The starting design is a 112-residue nanobody set against Csm2, a CRISPR system Cms protein from Epsilonproteobacteria. Its three binding loops (CDRs) and part of its framework lie across a largely helical surface. Every structure and outcome here comes from prediction, with no binding measured in the lab.

Target: MIVLNLKEDKELLNETAKEWAEKIKRTKKTQVRNFYDKVLELEEKIKKEDFDDVLPFIKMLNSKVAYAVNRRVASREFQEMIESCIKQIDTKEKFNTFKLFFEAVIGFYKGE

Starting nanobody: EVQLVESGGGLVQAGGSLRLSCVASGITSLSDSMAWYRQPPGNERDWVATIDDDDTYYADSVKGRFTVSRDNAKNTLYLQMNSLEPEDTATYYCWDARSMIWGQGTLVTVSS

In silico complex, binder last:
Amino acid sequence: MIVLNLKEDKELLNETAKEWAEKIKRTKKTQVRNFYDKVLELEEKIKKEDFDDVLPFIKMLNSKVAYAVNRRVASREFQEMIESCIKQIDTKEKFNTFKLFFEAVIGFYKGE
Amino acid sequence: EVQLVESGGGLVQAGGSLRLSCVASGITSLSDSMAWYRQPPGNERDWVATIDDDDTYYADSVKGRFTVSRDNAKNTLYLQMNSLEPEDTATYYCWDARSMIWGQGTLVTVSS
Repeated sequence: MIVLNLKEDKELLNETAKEWAEKIKRTKKTQVRNFYDKVLELEEKIKKEDFDDVLPFIKMLNSKVAYAVNRRVASREFQEMIESCIKQIDTKEKFNTFKLFFEAVIGFYKGE
Repeated sequence: EVQLVESGGGLVQAGGSLRLSCVASGITSLSDSMAWYRQPPGNERDWVATIDDDDTYYADSVKGRFTVSRDNAKNTLYLQMNSLEPEDTATYYCWDARSMIWGQGTLVTVSS
């Protein structure tokens, strides 16, 4: 289980991210990058708009990953990772922690 | 094209200090989020530190001894390493989250 709180999981950006990088290795690097780009776009919106106005678009990542899985360009493990994180995001702080976790996962990622 | 070049590695005795540099080229400014990773000989790559805007994050094993910082005018990311231990021996890599590009690494060897 992913816990988006650096005080509760001190290994979130290290061993937890390493484990998930291995779990999602069947999702191609281009798809992992595509989703990270979406996270960066959402970050920019959060800087310019009220968080509550952006939250529905953050939640839309769930449908986007489900679509990617249905098209067989992302794995169910990647969907699990995304959905596990998104359900926890109710503040800017949780979103920022999600972004850091995602970055750490990409840093350990060895898929193609 | 973004390129990252690490430097500042070398041989140092336990208790000593080193400052690593990572110079970015092919961009006008550093990304908001950059990180240092390390790979000890014969082991997997581990996360060391992340800088995200003004916020810094460290692996427990280096907290209090290492400091990540950057100089945007020089497009350079730094890692100040104090109180070095033999377990810090590794190749250190600079990583840029936005471009997802790694440097080629700089070797740090800490002798007892």

Numbering runs sequentially along each chain, not by an antibody scheme. The nanobody's CDR1 and CDR2 face a charged patch that includes the target's E43, K47, K99 and E103, while CDR3 lies along the target's R33, Y36, L40 and I106. From the framework, W47 rests on the target's L13, N14 and F108, and D46 forms a salt bridge with the target's K18.

Each mutant is made from the incumbent, the best design so far, and compared with it.

## Positions 34 and 98

What does M34L/R98N do? M34 in CDR1 has no steady contact with the target, while R98 in CDR3 packs on the target's L40. Predicted binding is reduced, and the starting design stays. N98 makes a backbone hydrogen bond with the target's R33 but leaves L40, and L34 finds no partner. Either edit could be responsible, since a residue can shape a loop without touching the target.

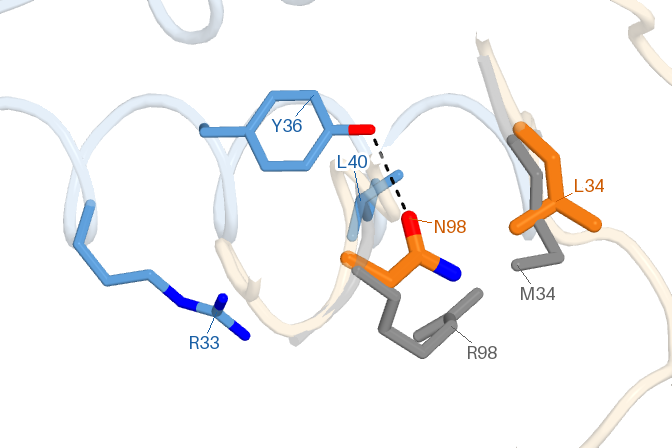
R98N and M34L near the target's R33, Y36 and L40, with old side chains gray, new ones orange and target residues blue. In every panel, a dashed line is a polar contact in that particular model; some don't hold up in repeat predictions, and the text doesn't count them.

## An amide at 32

How does D32N fare? D32 in CDR1 forms a salt bridge with the target's K47 but sits near the target's E44, another acid. Predicted binding improves, making this mutant the incumbent. N32 only grazes the target's E43 and K47, and the nanobody's D53 takes over the salt bridge. The neutral amide probably relieves repulsion without leaving K47 unpaired.

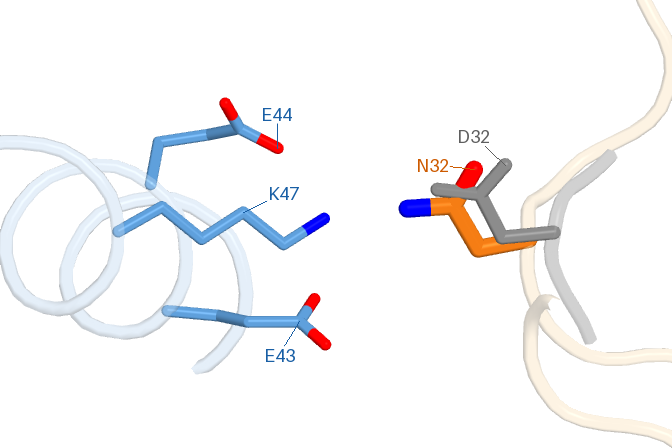
D32N beside the target's E43, E44 and K47.

## Arginines at 53 and 100

What comes of D53R/M100R? D53 in CDR2 pairs with the target's K47, close to E43, and M100 in CDR3 packs on the target's K29, R33 and I106. The pair reduces predicted binding. R53 bridges to the target's E43 but approaches K47 and K99, while R100 bridges to the target's D37 but lies against R33. Repulsion and lost packing may outweigh the new salt bridges.

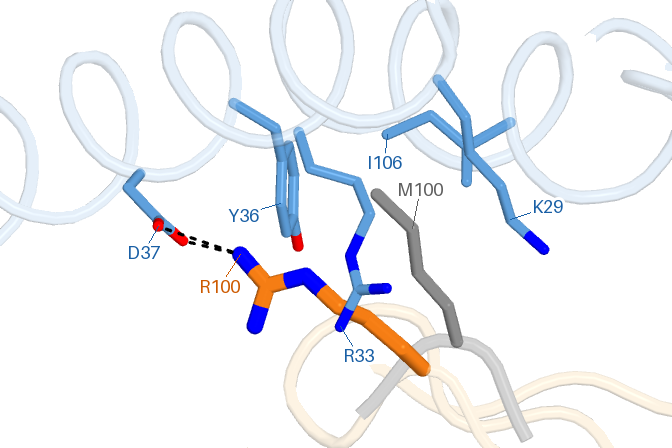
M100R among the target's K29, R33, D37 and I106.

## Threonine at 33

What happens with S33T, which adds a methyl group to the CDR1 serine that hydrogen-bonds to the target's E103? Predicted binding is sharply reduced. T33 keeps the bond and presses on E103, but the nanobody's D52 loses its packing on the target's L100, and A97 loses its packing on E103. The methyl seems to nudge its neighbors out of place.

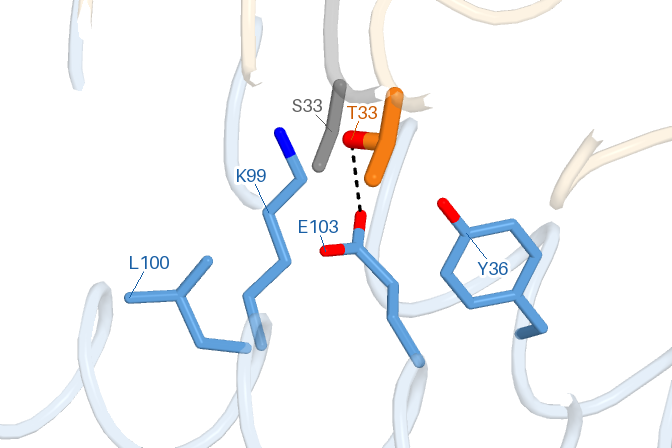
S33T with the target's K99, L100 and E103.

## Edits in all three loops

Where does S33W/D52Q/A97L lead? S33 bonds to the target's E103, D52 in CDR2 pairs with the target's K99 and rests on L100, and A97 in CDR3 packs on the target's Y36 and E103. Predicted binding falls a long way. The model cannot place this mutant reliably, so there are no contacts to interpret. Crowding is plausible, but no single edit can be blamed.

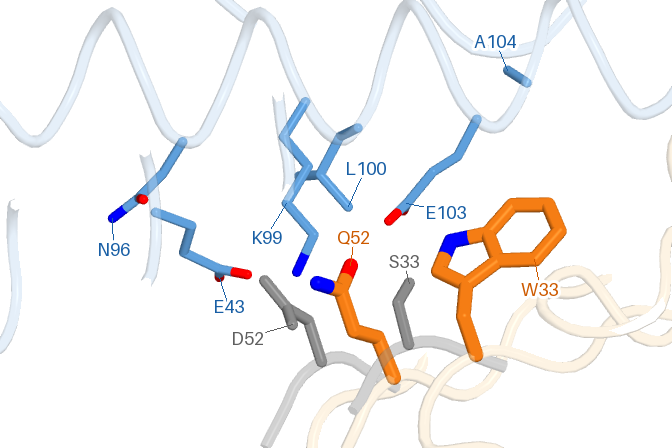
D52Q and S33W near the target's E43, K99, L100 and E103.

## Methionine at 33

And S33M, which trades the hydroxyl bonded to the target's E103 for a long, flexible side chain? The reduction in predicted binding is large, and no dependable arrangement of the complex emerges. Methionine cannot supply serine's hydrogen bond and probably needs more room than the site offers.

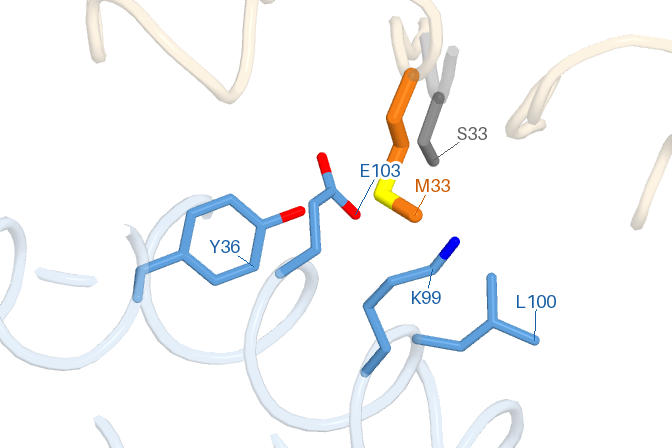
S33M near the target's Y36, K99 and E103.

## Positions 97 and 99

How does CDR3 respond to A97L/S99D? A97 sits against the target's Y36 and E103, and S99 makes a backbone hydrogen bond with the target's R33. Predicted binding is greatly reduced. L97 keeps alanine's partners and reaches the target's I106, but D99 only brushes R33, forming no salt bridge. The larger leucine may displace the loop, though the aspartate could also be at fault.

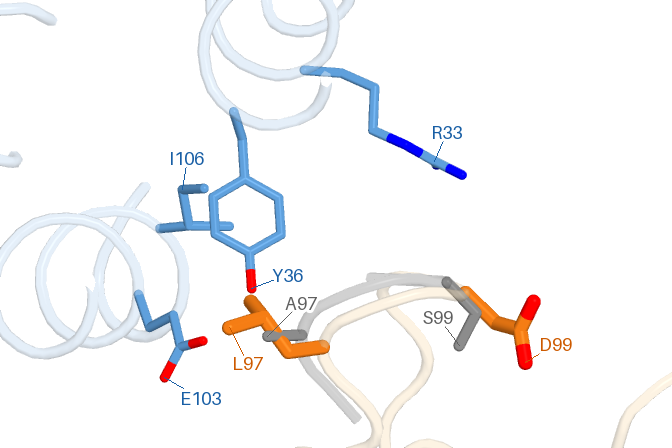
A97L and S99D with the target's R33, Y36, E103 and I106.

## A longer acid at 52

What is the effect of D52E? The aspartate pairs with the target's K99 and packs on L100, close to E43. Lengthening it reduces predicted binding. E52 keeps those contacts but also comes near the target's E103, so the extra reach likely adds repulsion.

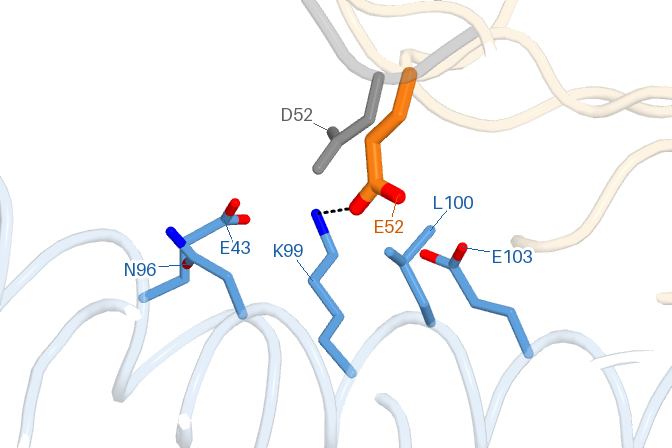
D52E among the target's E43, K99, L100 and E103.

## Positions 28, 97 and 98

What about T28E/A97P/R98Y? T28 in CDR1 has no lasting target contact, A97 rests on the target's Y36 and E103, and R98 packs on the target's L40 with a backbone hydrogen bond to R33. Predicted binding is improved, and all three edits join D32N in the incumbent.

P97 and Y98 keep the same partners, E28 stays clear, and the nanobody's W95 gains a hydrogen bond to the backbone of the target's E103. Proline may stiffen the loop in a useful shape, and tyrosine may suit the leucine surface, but their contributions cannot be separated.

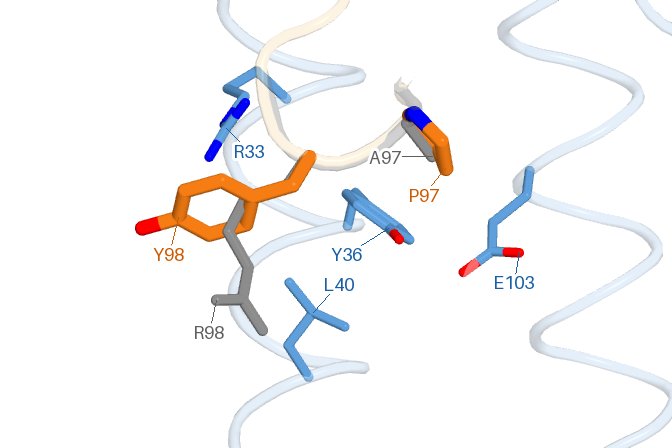
R98Y and A97P against the target's R33, Y36, L40 and E103.

## Lysine at 33

What if S33K puts a positive charge in place of the serine bonded to the target's E103? Predicted binding drops steeply. K33 reaches past E103 to pair with the target's E43 and pack on L40, ending up near K99. The nanobody's W95 loses its new hydrogen bond, and D52 comes off the target's L100. The salt bridge apparently cannot pay for that disruption.

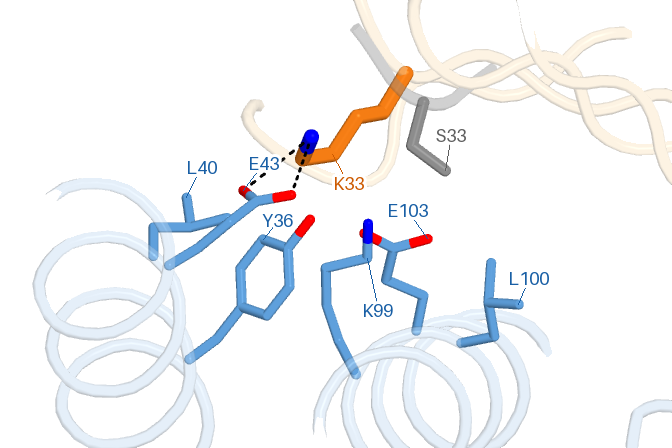
S33K with the target's L40, E43, K99 and E103.

## Positions 57, 97 and 98

How does Y57N/P97A/Y98R compare? Y57 in CDR2 covers the target's L6 and L100, while P97 and Y98, which return to their original identities, lie along the target's R33, Y36, L40 and E103. This mutant's predicted binding is much reduced. N57 touches the target's L13 instead of its former partners, R98 makes only glancing contact, and W95 loses its hydrogen bond. Removing an aromatic ring from two leucines is probably costly, though the reversions cloud its share.

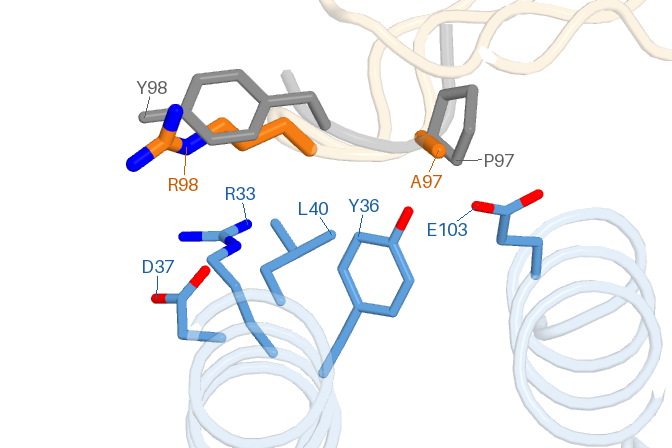
Y98R and P97A near the target's R33, Y36, L40 and E103.

## Arginine at 33

How does S33R do in place of the serine's hydrogen bond to the target's E103? Predicted binding is heavily reduced. The new arginine forms salt bridges with the target's E43 and E103, yet presses against the positive K99, and the nanobody's W95 again loses its bond. Bulk and repulsion seem to count for more than charge pairing here.

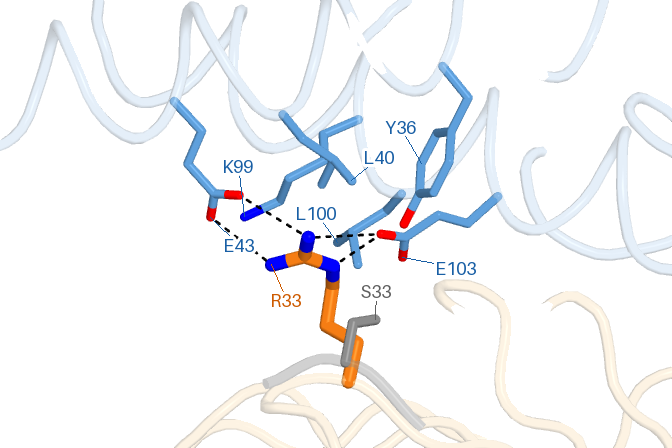
S33R among the target's E43, K99 and E103.

## Positions 33 and 98

What does S33K/Y98S bring? It replaces both the serine bonded to the target's E103 and the tyrosine on the target's L40 and R33. The result is a large reduction in predicted binding. K33 pairs with the target's E43 but lies near K47 and K99, while S98 scarcely reaches the target. S33K alone already produces a large drop, so little can be concluded about Y98S.

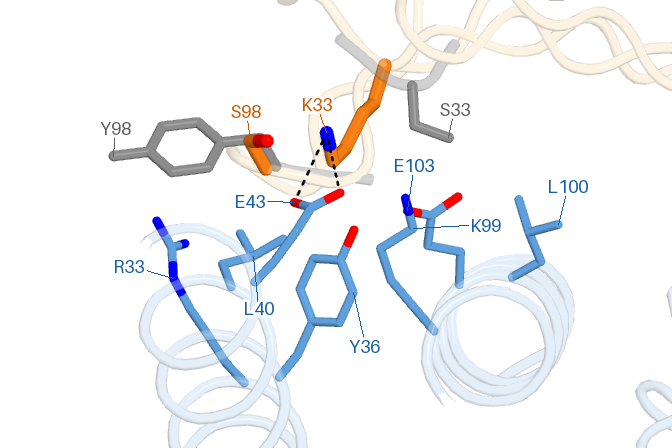
S33K and Y98S with the target's R33, L40, E43, K99 and E103.

## Threonine in a new background

Does S33T behave differently now that P97 and Y98 are present? The serine still bonds to the target's E103, and replacing it again reduces predicted binding, though less severely. T33 hydrogen-bonds to the target's K99 and E103 and packs on the latter, but the nanobody's W95 loses its bond. Even one methyl appears to disturb the fit.

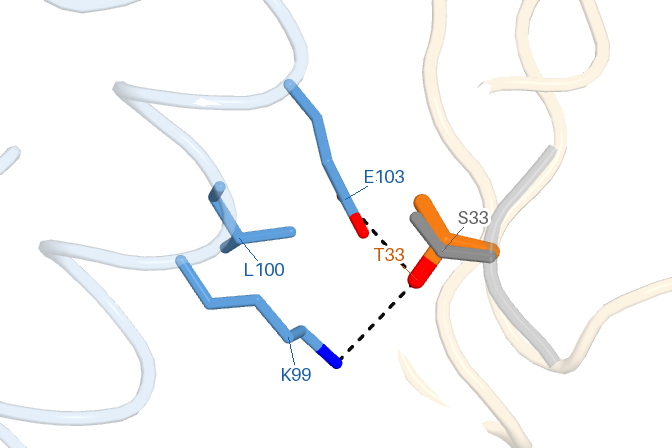
S33T beside the target's K99, L100 and E103.

## Positions 33, 57 and 100

What follows from S33Y/Y57I/M100E? S33 bonds to the target's E103, Y57 covers the target's L6 and L100, and M100 lies on the target's K29, R33 and I106. Predicted binding is reduced by a wide margin, and the nanobody's placement becomes uncertain. A ring at 33 is a reasonable suspect, but two packing residues change along with it.

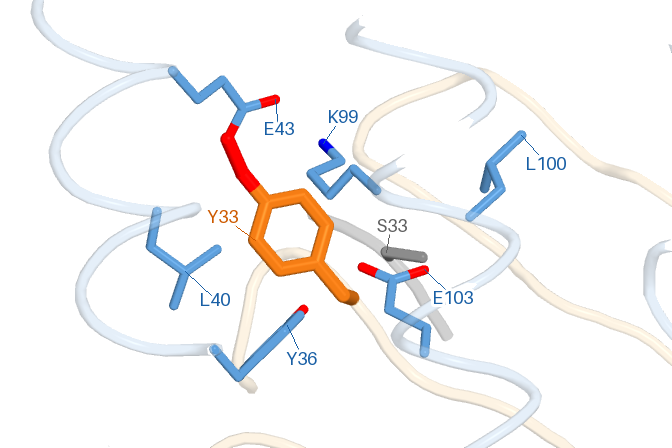
S33Y near the target's Y36, E43, K99 and E103.

## Positions 98 and 99

What does Y98R/S99H change? Y98 packs on the target's L40 and has a backbone hydrogen bond with R33, which S99 now barely reaches. Predicted binding is essentially unchanged, so the incumbent stays. R98 keeps the backbone bond without the L40 packing, and H99 remains peripheral. Unless the edits offset each other, tyrosine at 98 is not essential.

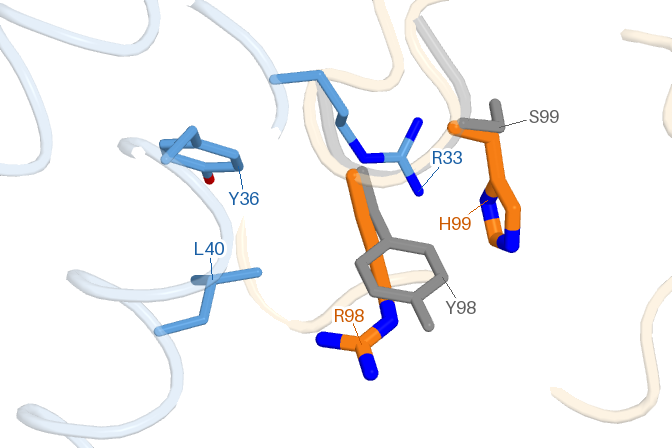
Y98R and S99H alongside the target's R33, Y36 and L40.

## Positions 33, 52 and 57

How does S33V/D52E/Y57W turn out? S33 bonds to the target's E103, D52 contacts the target's K99 and L100, and Y57 rests on the target's L6 and L100. Predicted binding is strongly reduced, with no trustworthy model of the complex. D52E is unfavorable alone, and valine has threonine's branching without its hydroxyl, so the result says little about W57.

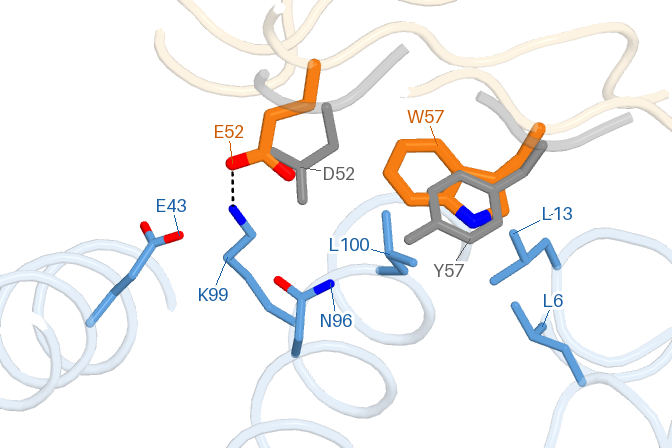
D52E and Y57W near the target's L6, E43, K99 and L100.

## Aromatics at 52 and 100

What happens with D52Y/M100W? D52 pairs with the target's K99 and packs on L100, near the like-charged E43, while M100 rests on the target's K29, R33 and I106. Predicted binding improves, and both edits enter the incumbent.

Y52 hydrogen-bonds to the target's E43 and N96 and packs on them as well as K99 and L100. W100 keeps methionine's partners and adds the target's V32 and Y109. The nanobody's N32 also gains hydrogen bonds to the target's E43 and K99. Broader packing and one less acid beside E43 plausibly explain the gain, though neither edit is tested alone.

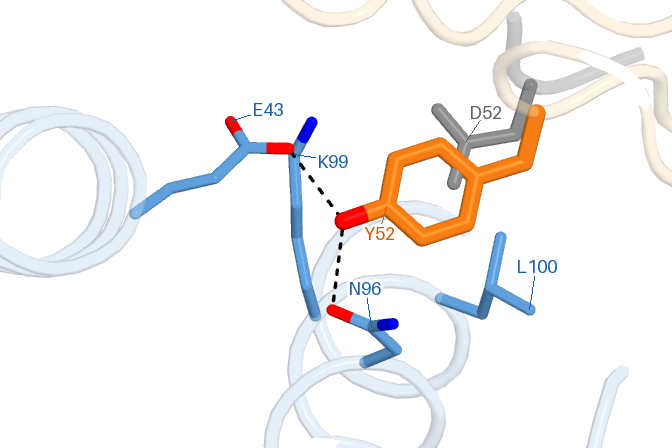
D52Y among the target's E43, N96, K99 and L100.

## Tryptophan at 32

And N32W, replacing the amide that now bonds to the target's E43 and K99? Predicted binding is reduced. W32 packs on the target's K47 but makes neither bond. In the framework, the nanobody's E44 and R45 lose their links to the target's K18, and W47 its backbone bond to the target's N14. The bulky ring may shift the whole nanobody.

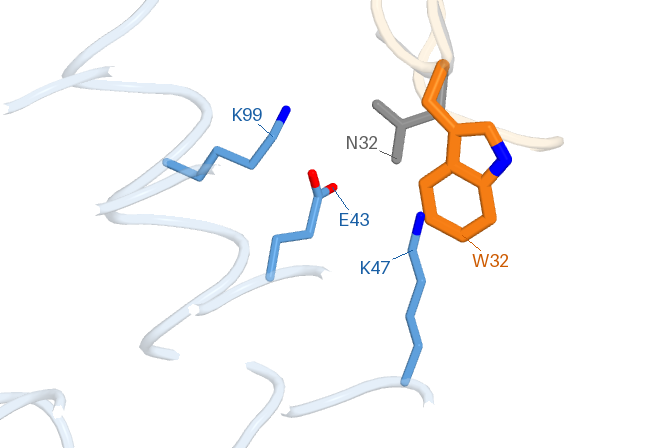
N32W beside the target's E43, K47 and K99.

## What the target asks of a binder

The best design is T28E/D32N/D52Y/A97P/R98Y/M100W. Its interface is confidently modelled, and its predicted binding is greatly improved over the start.

Final nanobody: EVQLVESGGGLVQAGGSLRLSCVASGIESLSNSMAWYRQPPGNERDWVATIYDDDTYYADSVKGRFTVSRDNAKNTLYLQMNSLEPEDTATYYCWDPYSWIWGQGTLVTVSS

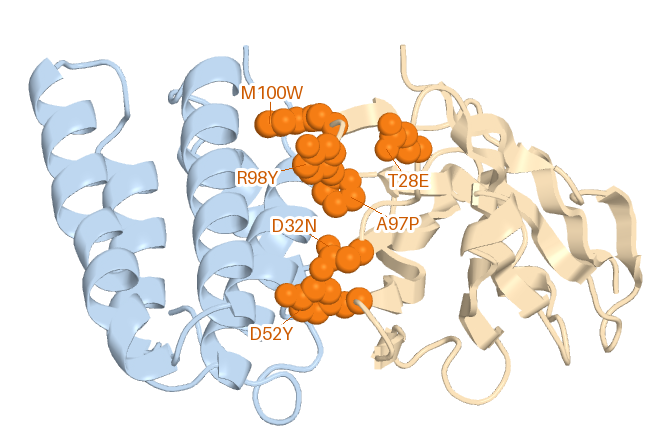
The final complex, with the target pale blue, the nanobody pale orange and side chains that differ from the start as orange spheres.

At the target's mixed-charge patch of E43, K99 and E103, the predictions favor neutral hydrogen-bonding side chains: asparagine at 32, tyrosine at 52 and, most clearly, serine at 33. Every mutant replacing that serine has reduced predicted binding.

Around this patch, the favored design spreads aromatic rings over the target, with Y57 on L6 and L100, Y98 on L40, and W100 on the surface around V32, I106 and Y109. A compact P97 sits against the target's E103. Most of these residues are tested only in combination, and position 98 appears to have some latitude.

The framework, never edited, completes the modelled interface. Its E44, R45 and D46 engage the target's K18, W47 rests on the target's L13 and N14, and Y37 on the target's F108. W102 and CDR3's W95 cover the target's G107.

The predictions argue against anything larger than serine at 33, tryptophan at 32 and a longer acid at 52. They also discourage new salt bridges that bring a charge close to its own kind, an easy thing to do where acids and bases sit so near each other.